Designing a minibinder against a NIPSNAP domain-containing protein

The target is a NIPSNAP domain-containing protein from Paenibacillaceae.

Target sequence: MKGRGAMFKCFVEYRIASEHCSAYTQWMKARLVDNPHVHLYEGTEQPGLYVEVWEAATEGAAEQMKKERCDERSAWHEMTCWVPGGPSKVHAWIFRAV

Starting minibinder: MTIEEIIKLVLNKIDLPNYEFKEVFSKSEDDISAVLLRLYDDDETYYLYLFIRREDGNITVYVLAEKVDGDELELYAYEFEQ

Co-folded model of the target and the binder:
């Protein structure tokens, strides 16, 4: 019986303006080094569209990840200056693996 | 365009002609809806996570596909006009 990964995933979705993608990529690469539980995907037909996948073992952990990822006071907030429409256009969703 | 109609369009673009699917759940927040589907193909089961973004006359659907054993995630983006 093969196990799945974490029981909960937090997905974070946003666009990065094309003129900021180089700065974003450099910034995000550095953050991913320190956050191995975060996986980054870019849209295959829409460059500049990104989805982060955060893996959590519990619903509480996933809720905390979502709260922290979207908190105006967190270091993650810095990237919202590259998002067209600002921080309100960074969306996060929690899914339970079934 | 309804969530059900969007799901049908996405599944039509996927080159998996003999798959059956089942909607597990959907949830909407602001201008984005999230939908989880299970697809069945022979001995394989996949999760499809659909994120449906509505922006000024456009609907963009982001699809992440994951095998049940969790080894692979692929991101596709499809854009439809509303």
């Amino acid at each position: 019986m093969k196990g799945r990964g974490a029981m909960f995933k937090c997905f974070v979705e946003y666009r990065i303006a094309s003129e900021h993608c180089s700065a974003y990529t450099q910034w995000m690469k550095a953050r991913l080094v320190d956050n191995p539980h975060v996986h980054l995907y870019e849209g295959t037909e829409q460059p500049g569209l990104y989805v982060e996948v955060w893996e959590a073992a519990t619903e509480g952990a996933a809720e905390q990840m979502k709260k922290e990822r979207c908190d105006e006071r967190s270091a993650w907030h810095e990237m919202t200056c590259w998002v067209p429409g600002g921080p309100s256009k960074v969306h996060a969703w929690i899914f339970r693996a079934v | 365009m309804t969530i059900e109609e969007i799901i049908k369009l996405v599944l039509n673009k996927i080159d998996l002609p003999n798959y059956e699917f089942k909607e597990v759940f959907s949830k909407s927040e602001d201008d984005i809806s999230a939908v989880l589907l299970r697809l069945y193909d022979d001995d394989e089961t996949y999760y499809l996570y659909l994120f449906i973004r509505r922006e000024d006359g456009n609907i963009t659907v982001y699809v992440l596909a994951e095998k049940v054993d969790g080894d692979e995630l692929e991101l596709y983006a499809y854009e439809f006009e509303q």

Every structure and every effect on binding described here is predicted by computation, not measured.

Round 1. What does K27Q do in the binder's first strand? The starting design has no reliably modelled position on the target, so K27 has no known contacts. Prediction: binding is improved, and K27Q becomes the current lead. The binder now settles into place, with Q27 lying against target W93 and hydrogen bonding to the backbone of target I94. A neutral amide can both donate and accept hydrogen bonds, which probably suits this exposed stretch of backbone better than lysine does.

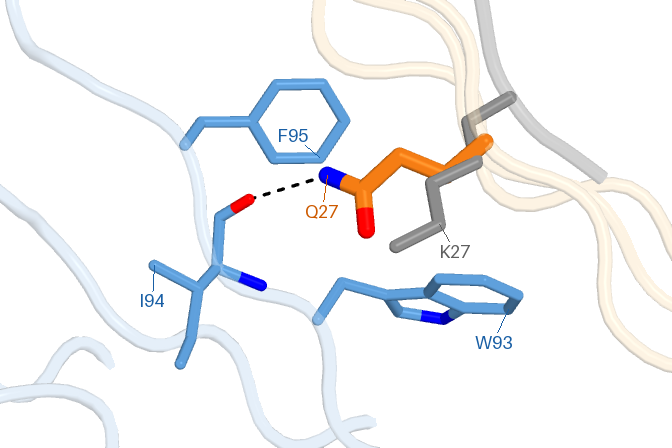
K27Q beside target W93, I94 and F95, with the old side chain in gray, the new one in orange and target residues in blue. The close-ups each come from a single predicted structure, whose polar contacts are dashed; the text goes by what most predictions agree on, which may be fewer bonds.

Round 2. How does L36Y fare in the second strand? The binder's L36 rests against target F95, and tyrosine would bring a ring of its own. Prediction: binding is greatly reduced, and leucine stays. The variant cannot be placed on the target with confidence. A larger, stiffer side chain with a polar tip may not fit the space that leucine fills.

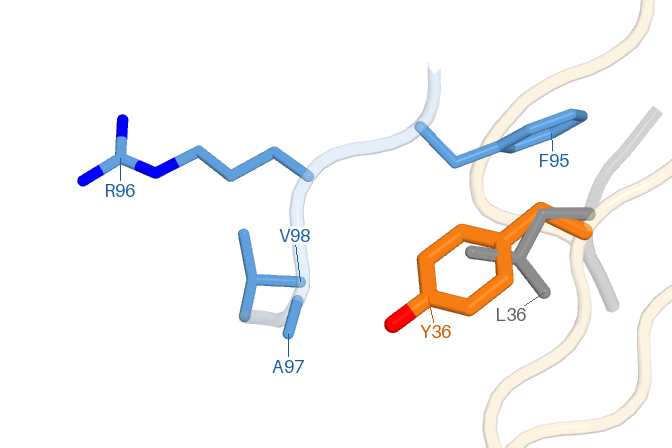
L36Y with target F95, R96, A97 and V98.

Round 3. What happens with S33M, on the same strand? The binder's small, polar S33 only grazes target W93. Prediction: binding is sharply reduced, so the mutation is dropped. No dependable binding arrangement emerges. So faint a contact hardly explains the loss, though methionine's bulk might disturb the surrounding part of the binder.

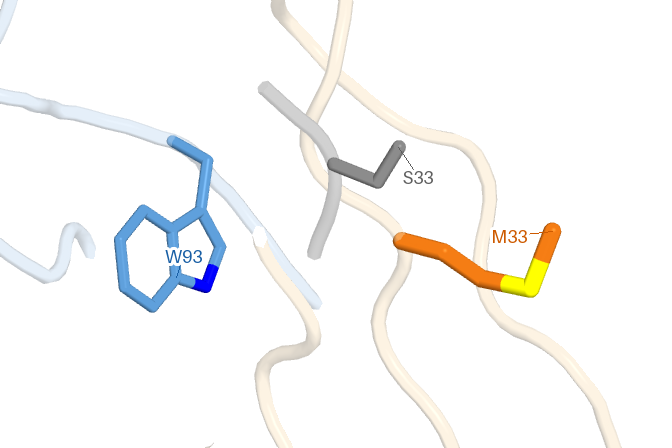
S33M near target W93.

Round 4. What comes of E55L, which trades a charge for a hydrophobic side chain? E55, in the binder's third strand, forms a salt bridge with target K89. Prediction: a large reduction in binding, and the current lead stands. Where the variant sits becomes uncertain. Leucine cannot pair with lysine's positive charge, so the missing salt bridge is a likely cause.

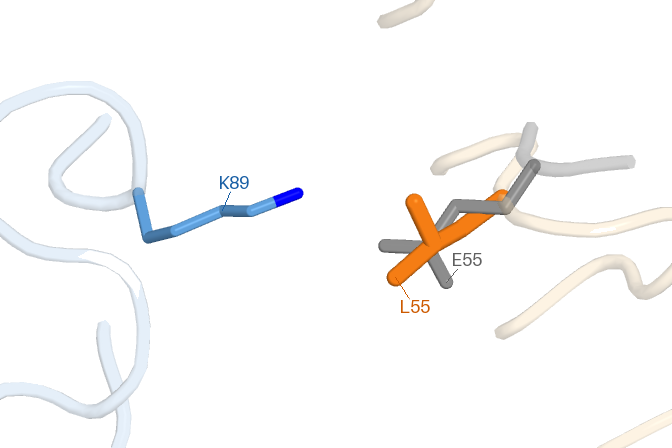
E55L overlaid on the earlier design's pose, with target K89.

Round 5. Does adding a hydroxyl through A77S matter? A77 lies in the binder's fifth strand, where its backbone hydrogen bonds to target Q46. Prediction: binding is reduced, and alanine is kept. The complex is no longer modelled with confidence. Serine has the same backbone groups, so that bond offers no direct explanation; perhaps the polar hydroxyl is poorly accommodated so close to the target.

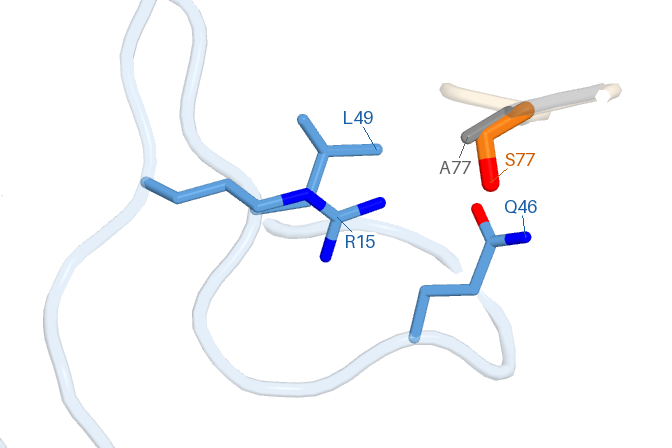
A77S overlaid on the earlier design's pose, with target R15, Q46 and L49.

Round 6. What is the effect of V68T in a binder loop? V68 leans against target R4, and threonine has nearly the same shape, with a hydroxyl in place of a methyl. Prediction: this variant shows reduced binding and is set aside. It has no well-defined position on the target. With size almost constant, the added polarity may be responsible, possibly weakening contact with the arginine's hydrocarbon stem.

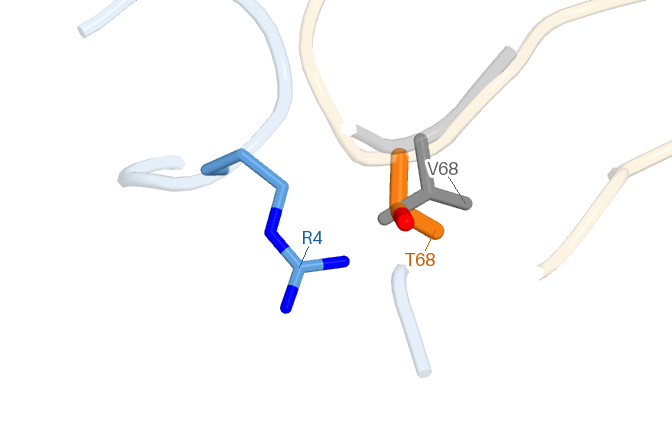
V68T overlaid on the earlier design's pose, with target R4.

Round 7. How does Y62W, one aromatic for another, compare? In the binder's fourth strand, Y62 touches target E13, R15 and L49 and hydrogen bonds to R15. Prediction: binding is reduced, so tyrosine remains. The model can no longer say clearly how the proteins meet. Tryptophan is bulkier and lacks tyrosine's hydroxyl, and either difference could spoil the fit among these residues.

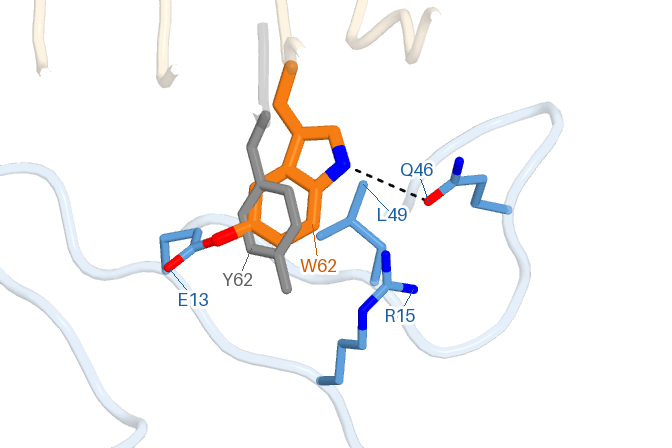
Y62W with target E13, R15, Q46 and L49.

Round 8. What follows from the charge reversal E66R? E66, also in the binder's fourth strand, makes a salt bridge with target K9. Prediction: binding is strongly reduced, and the current lead is still K27Q. No trustworthy placement is found. Arginine would put a positive charge near the lysine, plausibly turning an attraction into a repulsion.

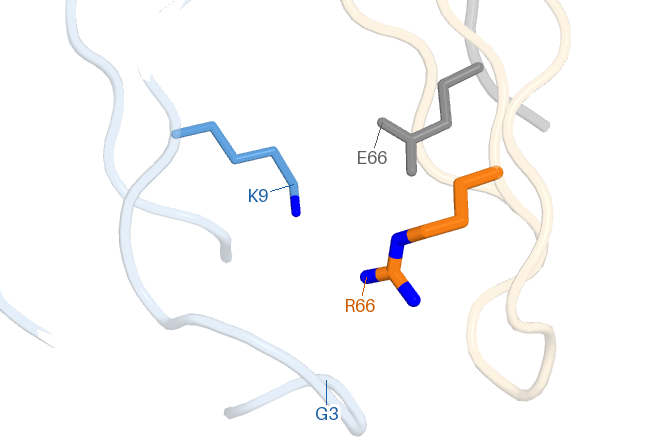
E66R with target G3 and K9.

Round 9. What does F25Q do, back in the first strand? The binder's F25 sits against target F95, and the mutation exchanges its ring for a polar amide. Prediction: binding is greatly improved, making F25Q/K27Q the current lead. Q25 keeps the contact with F95 and adds a hydrogen bond to the backbone of target R96, while the binder's R53 loses its hydrogen bonds to the backbone of target E13 and K89. As at position 27, glutamine seems valuable because it can touch an aromatic ring and bond to nearby backbone at once.

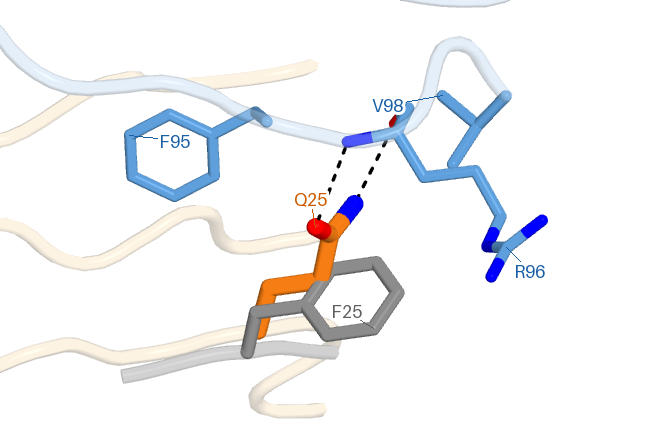
F25Q with target F95, R96 and V98.

Round 10. What about Q25M at the same position? The binder's Q25 touches target F95 and bonds to the backbone of target R96; methionine is similar in length but nonpolar. Prediction: binding is much reduced, and glutamine is retained. M25 still meets F95, and binder V24 gains a contact with target V98, but the hydrogen bond is gone. Phenylalanine, methionine and glutamine all reach F95, so the bond made by glutamine alone is the likeliest reason it does best.

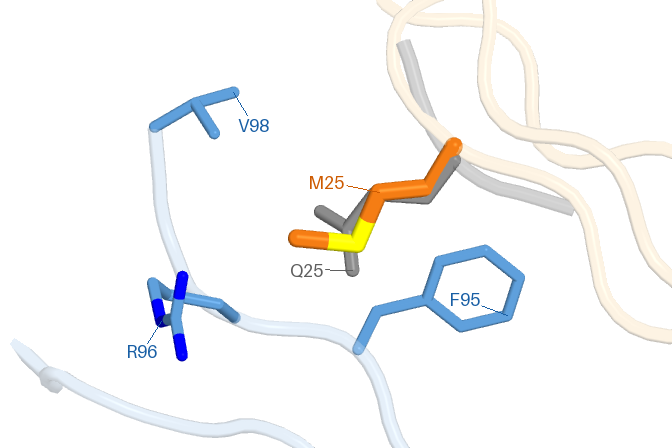
Q25M with target F95, R96 and V98.

Round 11. How does F51L play out in the third strand? The binder's F51 nestles against target F11, E13 and W93, and leucine is a smaller hydrophobic residue. Prediction: a steep reduction in binding, so F51 stays. The variant has no convincing placement on the target. Leucine probably cannot span this patch or reproduce the way a flat ring meets the target's aromatic side chains.

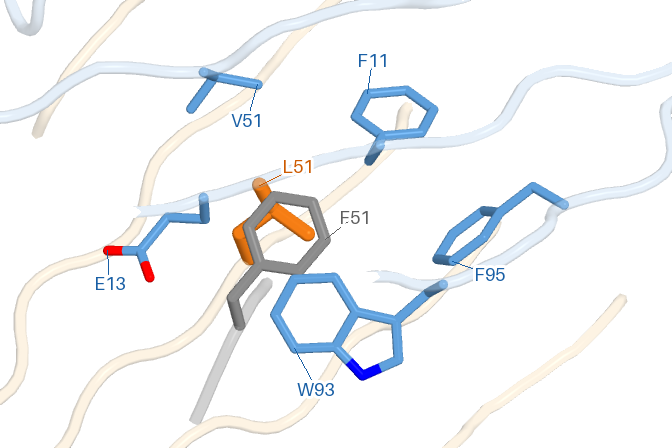
F51L with target F11, E13, V51, W93 and F95.

Round 12. What does L36P bring to the second strand? The binder's L36 still lies against target F95. Prediction: binding is greatly reduced, and the current lead holds. The binder's position becomes unclear. Proline lacks a backbone NH and tends to distort strands, which may add to the cost of removing leucine. With tyrosine also faring poorly, this site appears to favor a medium-sized aliphatic residue compatible with a strand.

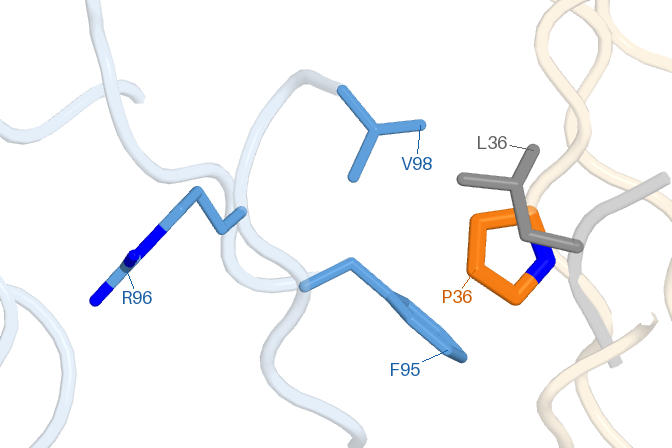
L36P with target F95, R96 and V98.

Round 13. What changes with A34S? In the binder's second strand, the methyl group of A34 is tucked against target W93 and F95. Prediction: binding is heavily reduced, and alanine is kept. S34 touches the same rings, and binder R53 even regains its hydrogen bonds to the backbone of target E13 and K89. The contacts alone do not account for the result, but burying a hydroxyl against aromatic rings, away from water, could be costly.

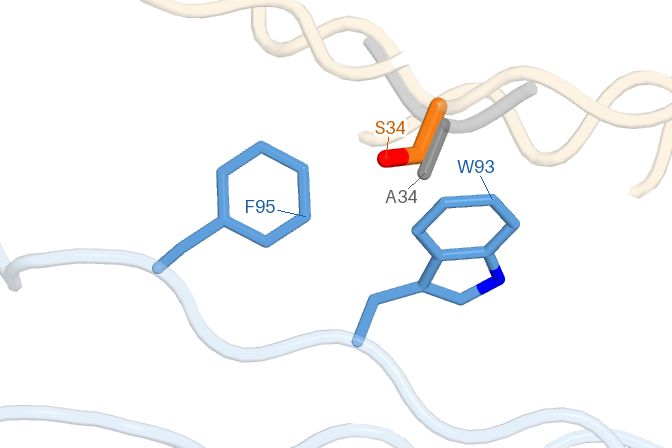
A34S with target W93 and F95.

Round 14. How does S33M behave now that the current lead includes F25Q? The binder's S33 still just brushes target W93. Prediction: binding is again greatly reduced, and serine stays. M33 finds no consistent partner on the target. Elsewhere, binder F51 loses contact with target E13, binder E55 loses its salt bridge to target K89, and binder Y76 parts from target T44. Such scattered losses suggest that methionine shifts the binder's shape or seating, which would also fit round 3.

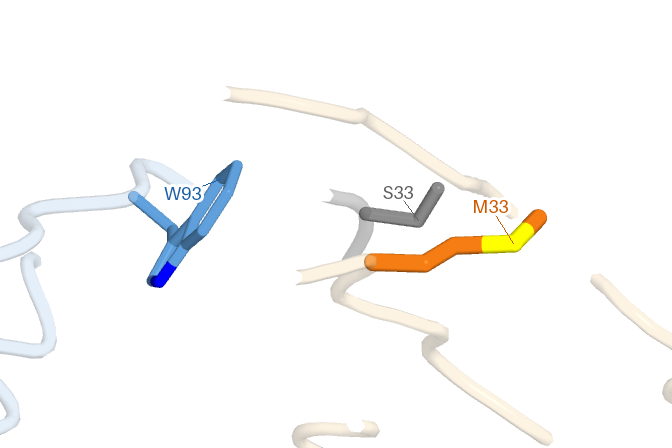
S33M near target W93.

Round 15. What results from I32R, a hydrophobic residue exchanged for a charged one? I32, in the binder's second strand, contacts target H91 and W93. Prediction: binding is improved, and F25Q/K27Q/I32R takes over as the current lead. R32 meets the same rings, and binder E29 now reaches W93 too. Binder R53 recovers its hydrogen bonds to the backbone of target E13 and K89, while binder Y62 loses its bond to target R15. The R53 bonds also returned with A34S, so they are unlikely to explain the gain alone. Arginine's long stem and flat, charged tip may simply suit these rings better.

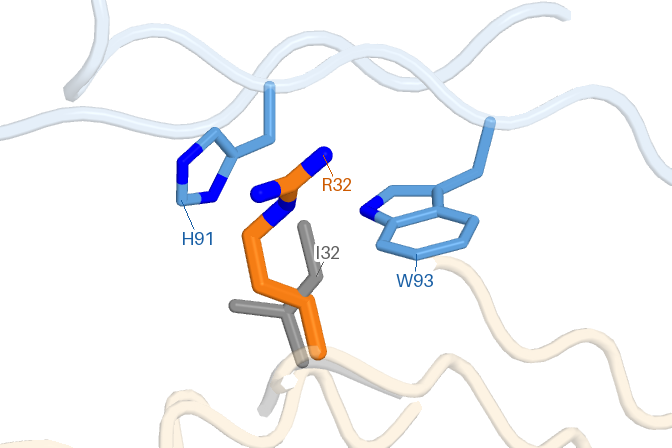
I32R with target H91 and W93.

Round 16. What does R38L do farther along that strand? The binder's R38 has no lasting contact with the target. Prediction: binding is essentially unchanged, and the current lead keeps its arginine. L38 does not engage the target either, which probably explains the tolerance. Elsewhere, the salt bridge between binder E66 and target K9 appears, while binder Q25 stops leaning on target R96 and binder R53 loses a hydrogen bond to target H91.

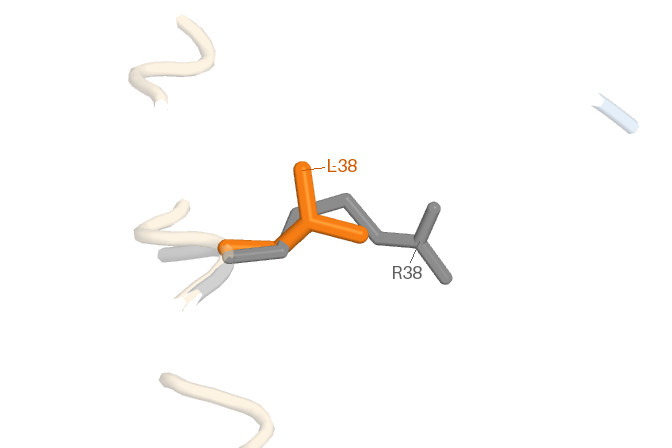
Close-up of R38L, with no target residue near enough to be drawn.

The best design overall is F25Q/K27Q/I32R. Its predicted binding is greatly improved over the start, and its interface is modelled with confidence.

Final minibinder: MTIEEIIKLVLNKIDLPNYEFKEVQSQSEDDRSAVLLRLYDDDETYYLYLFIRREDGNITVYVLAEKVDGDELELYAYEFEQ

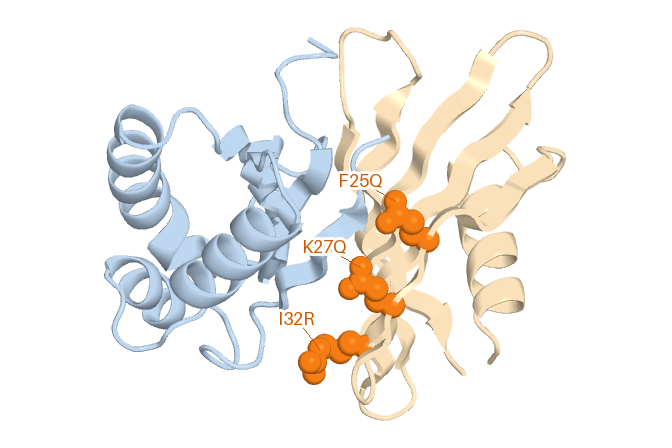
The final complex, with the target in pale blue, the binder in pale orange and the side chains that differ from the start as orange spheres.

So what does this target want? The predictions favor a binder that covers the aromatic patch of target F11, W93 and F95 and bonds to the backbone alongside it. That means glutamine at binder positions 25 and 27, reaching the backbone of target R96 and I94, and arginine at 32, against target H91 and W93. Over the rings, they favor a small nonpolar residue at binder position 34, leucine at 36 and an aromatic side chain at 51.

Around that patch, the predictions favor an acidic residue at binder position 55 for target K89, tyrosine at 62 beside target E13 and L49, and alanine at 77 beside target Q46 and L49. Binder E66 and V68 are also preferred to the replacements tried, although neither is a steady contact in the final model. Other modelled contacts were never tested by mutation, notably binder Y49 against target F11 and F95, binder R53 in a salt bridge with target E13, and binder L75 pairing its backbone with target T44.

On the binder, the predictions argue against a hydroxyl at 34, 68 or 77, extra bulk at 33, 36 or 62, proline at 36, a smaller side chain at 51, and removing or reversing the negative charge at 55 or 66. Hydrophobic contact alone is not the best choice everywhere: at 25 and 32, the favored side chains are polar ones that can still lie against the target's rings.